A phenylalanine on a loop marked the binding site on ferrous iron transport protein A from Georgenia, alongside aliphatic side chains and several arginines. The binder was an antibody Fv. Every structure and binding effect described here was predicted by computer, and none was measured.

Target sequence: MKLSDCRRGASVRVLGVDVAEHARLRIEEMGLRPGAVVRVTHLAAFGGVVVAAGGARVGLDAATARRVRTEPAPERNR

Starting design: VH: QVQLVQSGAEVKKPGASVKVSCKAFGYTFTDSAIHWVRQAPGQGLEWVGWIMIEVGVTNYAQKFQGRVTMTRDTSISTAYMELSRLRSDDTAVYYCAREDPKREALDIWGQGTMVTVSS VL: DIQMTQSPSSVSASVGDRVTIACRASESVDSDLNWYQQRPGKAPQLLIYAASSLHSGVPSRFSGSGSGTDFTLTINSLQPEDFATYYCQQMAILPHTFGGGTKLEIK

Structure prediction before any mutation:
Amino acid sequence: MKLSDCRRGASVRVLGVDVAEHARLRIEEMGLRPGAVVRVTHLAAFGGVVVAAGGARVGLDAATARRVRTEPAPERNR
Amino acid sequence: QVQLVQSGAEVKKPGASVKVSCKAFGYTFTDSAIHWVRQAPGQGLEWVGWIMIEVGVTNYAQKFQGRVTMTRDTSISTAYMELSRLRSDDTAVYYCAREDPKREALDIWGQGTMVTVSS
Amino acid sequence: DIQMTQSPSSVSASVGDRVTIACRASESVDSDLNWYQQRPGKAPQLLIYAASSLHSGVPSRFSGSGSGTDFTLTINSLQPEDFATYYCQQMAILPHTFGGGTKLEIK
């Protein structure tokens, strides 16, 4: 499932980013590393996506979000 | 008419800061992202960063990280770019541009703001 | 970052000529490639989005093609107003980098 397909409020685990290593490292440094659990907090009208990643808000345009592979993750009780 | 109107030219000394404004007309400002792109004299276009208008979330090119801040005021449909610790190689025309929600492209551009950094 | 390389850096041509401009990405950008025209002293204007889709109001003599890493912009029957600099830009992944530009000059 791509990050662009996720609903607002979903918690998902990042599986990877579908670009070559050089560009991938940039996105991973934003908090989207394999294994990271993020919560989709906003779906923008222009197609952008905002996630909460480790206490920071990370915004992606639609095309970047289509390249982030995810799987469902249960929201931890806090 | 859909348009973006930018603030006027600025002349700055090295080490100063500049804040450029970009006022949107004729469309729903909060539905868009605003990108900032600069062009040094005689040079090509360089992506500086963008801001998702509704939520204020930003992303900057690495070379500007720590020196640029992009903000907006939705009550006056205006985006801002502030660049600090200016140096002579920051001399450029700075453009704002709207990301079209359907085309994933920069479909409307401001007229540009010349920022000159000279000692 | 994805690097975008344009060639040639400049081209001289006459009114009525057919001109092609190339853009190469350092890795696949699928079809997430845009072309912009910048006339001297003016802001850029969108010509083509999604590699090959003409933006509203752009003359049909402009066309774009390609996918993956190799793209072309073609201008058929060059007109006087087409003397400008042309930029490609990938919007596949942040940061959305531009090519270095191709300046089209009158011969």
């Amino acid at each position: 499932m791509k990050l662009s397909d996720c609903r607002r409020g979903a918690s998902v685990r990042v599986l990877g980013v579908d670009v070559a290593e050089h560009a991938r490292l940039r996105i991973e440094e934003m908090g989207l590393r394999p294994g990271a659990v993020v919560r989709v907090t906003h779906l923008a009208a222009f197609g952008g996506v905002v996630v909460a990643a480790g206490g920071a808000r990370v915004g992606l345009d639609a095309a970047t979000a289509r390249r982030v592979r995810t799987e469902p993750a249960p929201e931890r009780n806090r | 008419q859909v348009q973006l109107v930018q603030s006027g030219a600025e002349v700055k000394k090295p080490g100063a800061s500049v804040k450029v404004s970009c006022k949107a007309f004729g469309y729903t400002f909060t539905d868009s992202a605003i990108h900032w792109v600069r062009q040094a004299p005689g040079q090509g276009l360089e992506w500086v960063g963008w801001i998702m208008i509704e939520v204020g979330v930003t992303n900057y090119a690495q070379k500007f990280q720590g020196r640029v801040t992009m903000t907006r005021d939705t009550s006056i449909s205006t985006a801002y770019m502030e660049l600090s610790r200016l140096r002579s190689d920051d001399t450029a025309v700075y453009y704002c541009a709207r990301e079209d929600p359907k085309r994933e492209a920069l479909d409307i551009w401001g007229q540009g703001t010349m920022v000159t950094v000279s000692s | 970052d994805i690097q975008m390389t344009q060639s040639p850096s400049s081209v001289s041509a006459s009114v009525g000529d057919r001109v092609t401009i190339a853009c190469r990405a350092s890795e696949s950008v699928d079809s997430d490639l845009n072309w912009y025209q910048q006339r001297p002293g003016k802001a850029p204007q969108l010509l083509i989005y999604a590699a090959s889709s003409l933006h509203s109001g752009v003359p049909s003599r402009f066309s774009g093609s390609g996918s993956g890493t190799d793209f072309t912009l073609t201008i058929n029957s060059l007109q006087p107003e087409d003397f400008a600099t042309y930029y490609c830009q990938q919007m596949a992944i942040l940061p959305h980098t531009f090519g270095g530009g191709t300046k089209l000059e009158i011969k």

Numbering runs sequentially along each chain; binder residues carry VH or VL, and all others belong to the target. At the start, VH A33, W50, M52, E99 and P101 surrounded that phenylalanine, F46. VL I93 and L94 met the aliphatic surface, while acidic binder residues paired with target R26, R66 and R67.

The first mutant combined VH E104Y and VL A92W. The glutamate had formed a salt bridge with R66, and the alanine's backbone had hydrogen-bonded to T64 and R67. Predicted affinity fell far below that of the start, and no reliable binding mode emerged. The lost charge pair or an indole crowding those backbone bonds could have been responsible.

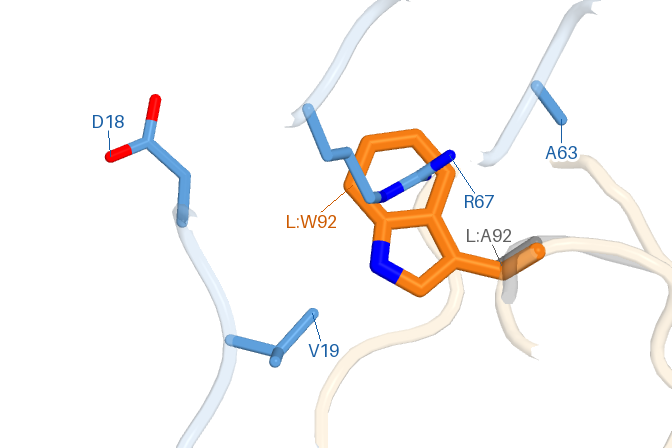
VL A92W, overlaid on the earlier pose near target V19, A63 and R67, with the old side chain gray, the new one orange and target residues blue. Throughout, dashed lines are the polar contacts of just the one model drawn; only those that persist from model to model count as bonds in the text.

VH S32A and VL A92L changed a serine that grazed F46 and the same backbone-bonded alanine. Binding was predicted to be much weaker than at the start, and the complex could not be modelled with confidence. Leucine may have been too large for that close approach, although the serine's part was not separated.

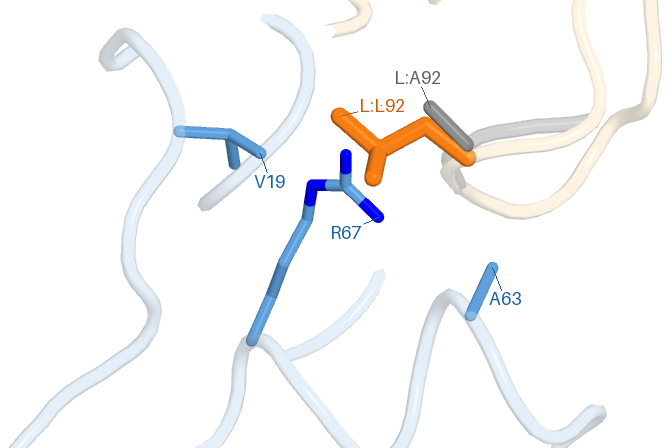
VL A92L, overlaid on the earlier pose near target V19, A63 and R67.

VH E104Q neutralized the partner of R66, while VL H55Q altered a residue without lasting target contact. Predicted binding held about steady, and neither mutation was kept. VH Q104 lay against A63, which suggested that the salt bridge was replaceable.

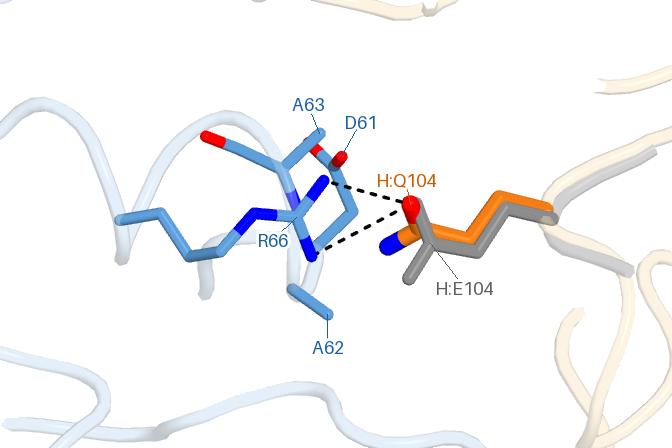
VH E104Q beside target D61, A62, A63 and R66.

VL D30Q and VL L94M replaced an aspartate paired with R67 and a leucine that rested on L60 and hydrogen-bonded through its backbone to T64. The computed consequence for complex formation was a large loss. No trustworthy structure resulted, leaving the missing charge and the longer, more flexible side chain as possible causes.

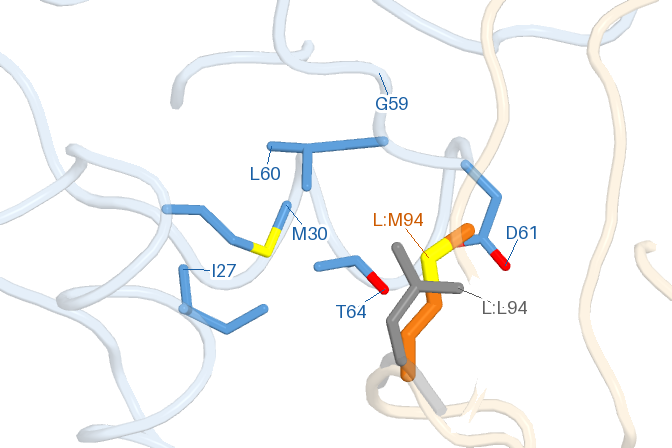
VL L94M among target I27, M30, L60 and T64.

VH M52F exchanged a methionine touching F46, G48, V50 and G59, and VL L94H replaced the leucine on L60. Association was predicted to be strongly disfavored relative to the start, with no dependable docking arrangement. Rigid rings may have fitted poorly where aliphatic chains had followed the surface.

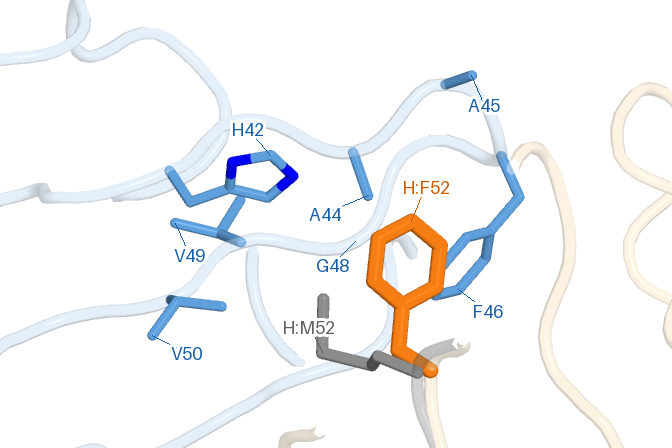
VH M52F, overlaid on the earlier pose near target F46, G48 and V50.

VL E27Y and VL V29T both lay in CDR-L1, where the glutamate had hydrogen-bonded to the backbone of A20 and the valine had brushed R67. This mutant underperformed the start in predicted binding. The tyrosine leaned on V19 and A20, the threonine still only brushed R67, and VH M52 lost contact with G59. The ring's packing perhaps failed to repay the lost hydrogen bond.

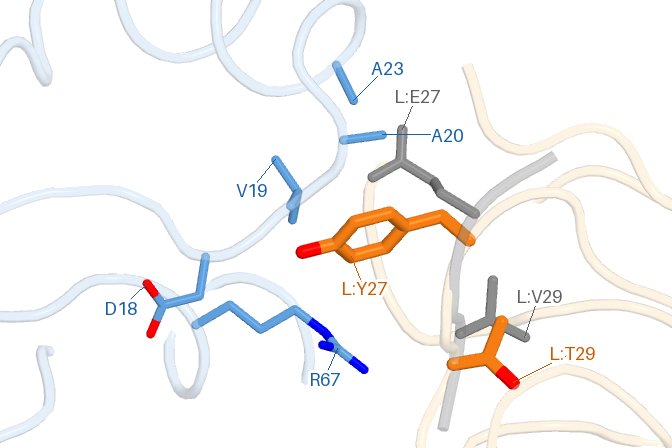
VL E27Y and VL V29T with target V19, A20, A23 and R67.

VH W50V shrank a tryptophan spanning F46, L60 and D61, while VL E27F removed the carboxylate bonded to A20. Computed affinity decreased sharply, and the binder's placement became uncertain. Valine probably could not cover the surface that the indole had, and phenylalanine offered no substitute hydrogen bond.

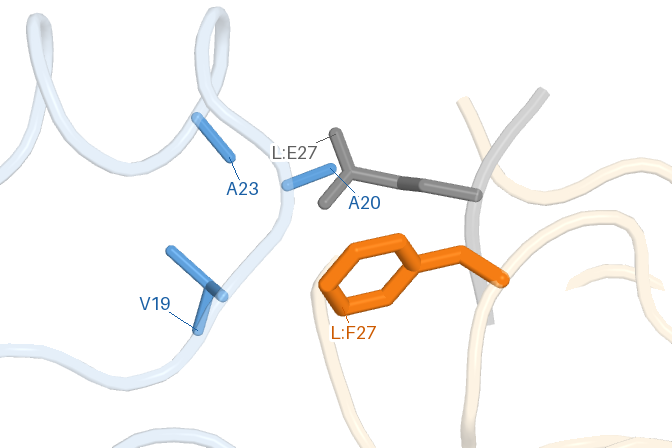
VL E27F beside target V19, A20 and A23.

VH W50V was then paired with VL L94E, changing both residues that had rested on L60. The prediction was for greatly weakened binding, without a credible bound structure. A likely explanation was the loss of aromatic packing together with a charge placed on a nonpolar patch near the acidic D61.

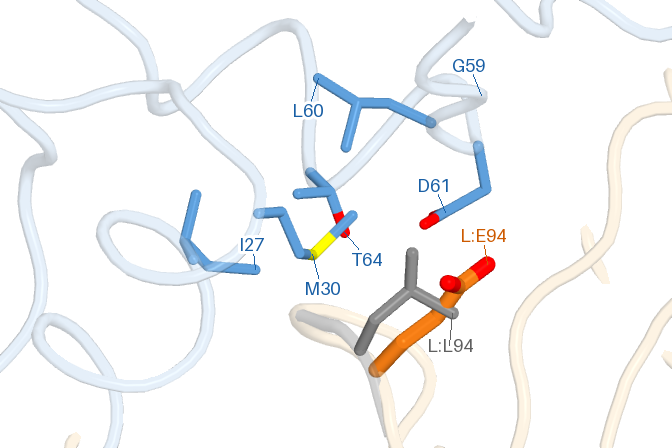
VL L94E, overlaid on the earlier pose near target I27, L60, D61 and T64.

VH D100A and VH E104Q removed two charges from CDR-H3, the first without a stable target partner and the second paired with R66. Predicted binding improved, and this became the best design so far. VH Q104 hydrogen-bonded to D61 and touched A63, while VH A100 skimmed F46. VH K102 gained a backbone-to-backbone hydrogen bond with F46, and VL I93 reached R67. Since VH E104Q had appeared in a neutral pair, losing the aspartate may have helped the loop settle, alone or together with the glutamine.

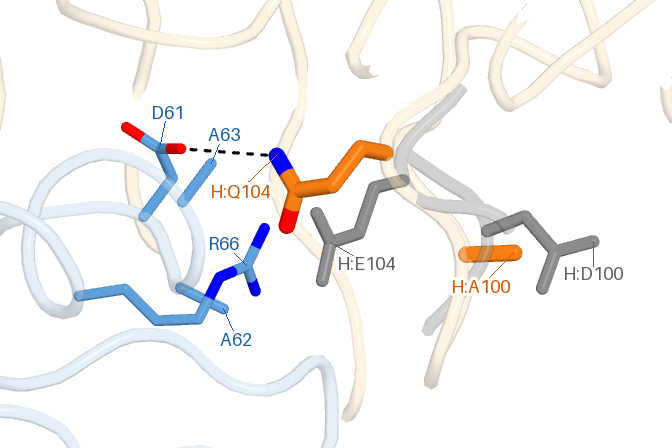
VH E104Q and VH D100A with target D61, A62, A63 and R66.

On that background, VH P101N replaced a proline now only lightly touching A45 and F46, and VL L94I reshaped the leucine on L60. The modelled effect on complex formation was a gain, and both were carried forward. The asparagine grazed F46, and the isoleucine met D61 instead of L60 and T64. VH Q104 traded its hydrogen bond with D61 for one with R66 and reached A62, while VH M52 lost G59 and VH V57 lost R57. These exchanges did not clearly explain the gain.

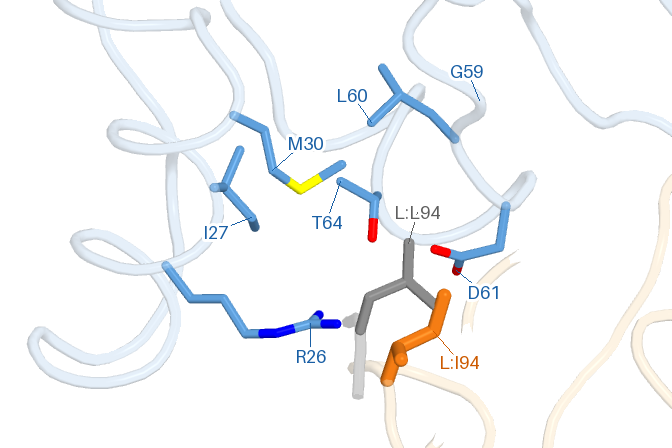
VL L94I among target I27, L60, D61 and T64.

VH K102W and VL A92Y put aromatic rings in place of a lysine backbone-bonded to F46 and an alanine by then just skirting D61, A63, T64 and R67. Predicted association was heavily disfavored relative to the best design so far. The tryptophan lay on F46 and G47 and hydrogen-bonded to the backbone of A45, and the tyrosine met V19 and R67. However, the backbone bonds from VH 31 and VH 102 to F46 disappeared, suggesting that bulk had displaced the loops.

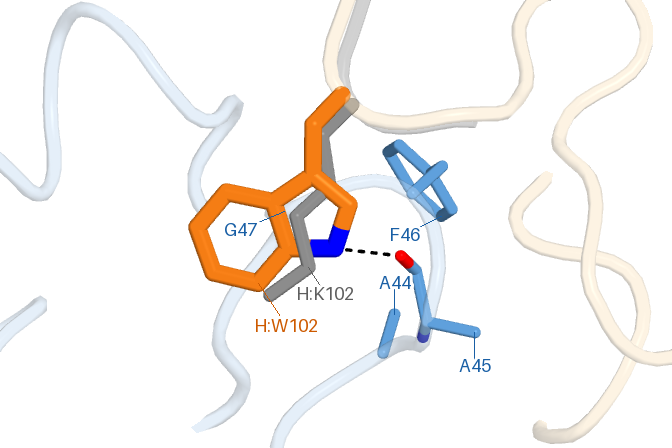
VH K102W beside target A44, A45, F46 and G47.

VH E54K reversed the charge of a glutamate hydrogen-bonded to H42, and VH A100D restored aspartate where alanine had skimmed F46. In predicted binding the mutant fell far short of the best design so far, and no convincing complex was obtained. Lysine could not accept a hydrogen bond from histidine, and the aspartate may have unsettled CDR-H3.

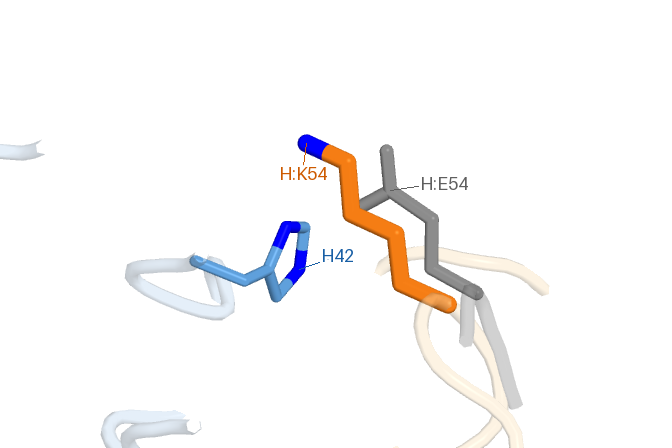
VH E54K, overlaid on the earlier pose near target H42.

VH A33V enlarged an alanine lying against F46, while VL I94L returned leucine to the position touching D61. Predicted affinity dropped steeply. The valine scarcely reached F46, and the leucine's backbone bonded to R26. VH M52 gained G59 and L60, but VH W50 lost F46 and L60, and VH D31 lost its backbone bond to F46. The extra methyl groups may have pushed the phenylalanine from its pocket.

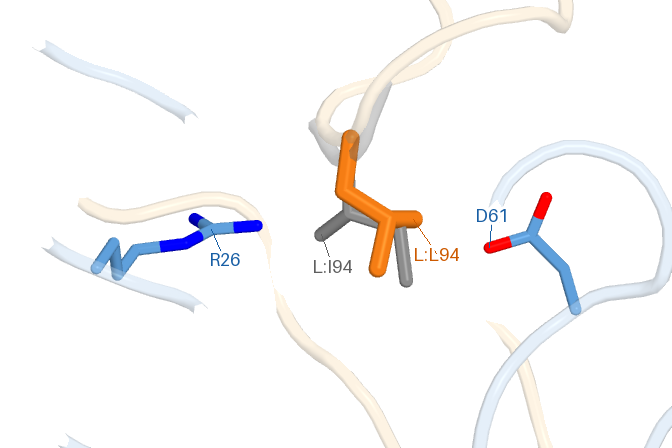
VL I94L with target R26 and D61.

VH E99H replaced a glutamate flanking F46, again alongside VL I94L at the position touching D61. Association was predicted to be favored over the best design so far, and both mutations were kept. The histidine lay against F46, and the leucine recovered L60 and its backbone bond to T64. VH M52 regained G59, VH V57 regained R57, and VH Q104 left A62 and R66 to bond with D61 again. A compact ring plausibly suited the phenylalanine better than a carboxylate, although neither mutation was tested alone.

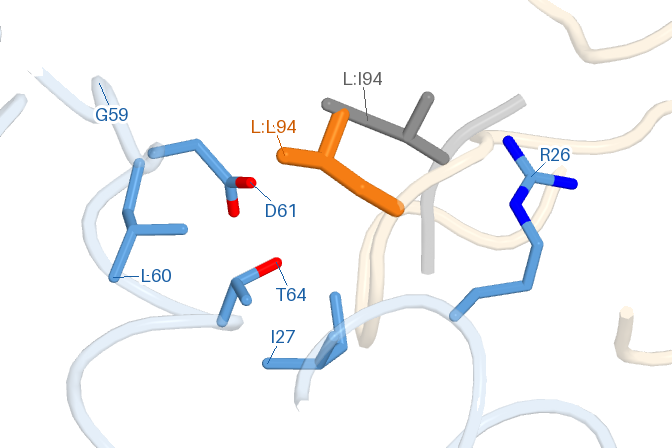
VL I94L among target I27, L60, D61 and T64.

VH V57T made a valine resting on R57 more polar, and VH H99W enlarged the ring against F46. This mutant underperformed the best design so far in predicted binding by a wide margin. The threonine kept R57, and the tryptophan touched F46 and D61. VH K102 added packing with F46 and VH Q104 bonded to the backbone of A63, but VH D31 and VH K102 lost their backbone bonds to F46. The indole may have wedged the pocket open.

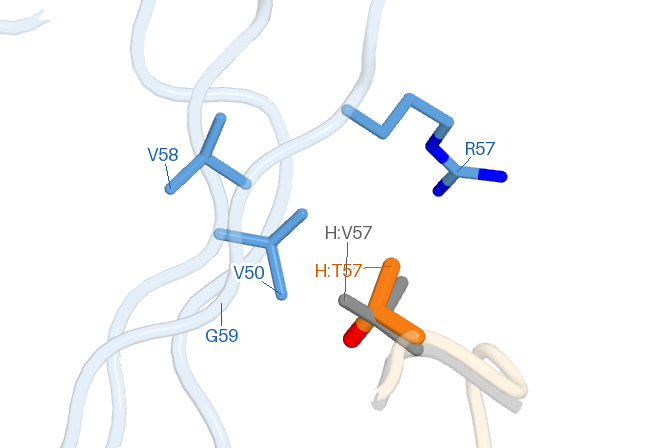
VH V57T beside target V50, R57, V58 and G59.

The best design overall carried VH E99H, D100A, P101N and E104Q, all in CDR-H3, with VL back at its starting sequence. It was predicted to bind far better than the start, through a confidently modelled interface.

Final design: VH: QVQLVQSGAEVKKPGASVKVSCKAFGYTFTDSAIHWVRQAPGQGLEWVGWIMIEVGVTNYAQKFQGRVTMTRDTSISTAYMELSRLRSDDTAVYYCARHANKRQALDIWGQGTMVTVSS VL: DIQMTQSPSSVSASVGDRVTIACRASESVDSDLNWYQQRPGKAPQLLIYAASSLHSGVPSRFSGSGSGTDFTLTINSLQPEDFATYYCQQMAILPHTFGGGTKLEIK

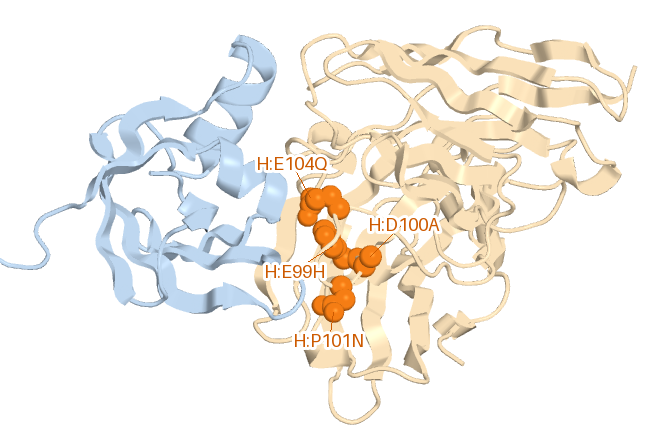
The whole final complex, with the target pale blue, the binder pale orange and side chains that differ from the start as orange spheres.

The predictions favored a close enclosure of F46: a small residue at VH 33, a broad aromatic at VH 50, a flexible nonpolar chain at VH 52 and a modest ring at VH 99, with backbone hydrogen bonds from VH 31 and VH 102. They also favored a less acidic CDR-H3, with VH Q104 joining VL H96 in bonding to D61. The aliphatic patch suited a small VL 92 followed by branched hydrocarbons at VL 93 and VL 94, where leucine and isoleucine each appeared in improved designs. Around this core, acidic VL D1, D30 and D32 met the target's arginines, VL E27 bonded to A20, and VH E54 bonded to H42.

Because mutations came in pairs, the cautions remained inferences. The predictions argued against added bulk at VH 33 or VL 92, tryptophan at VH 99 or VH 102, shrinking VH W50, placing polar or unbranched chains at VL 94, and removing the acids at VL 27, VL 30 or VH 54. Above all, they disfavored extra side-chain packing that came at the cost of the backbone hydrogen bonds to F46.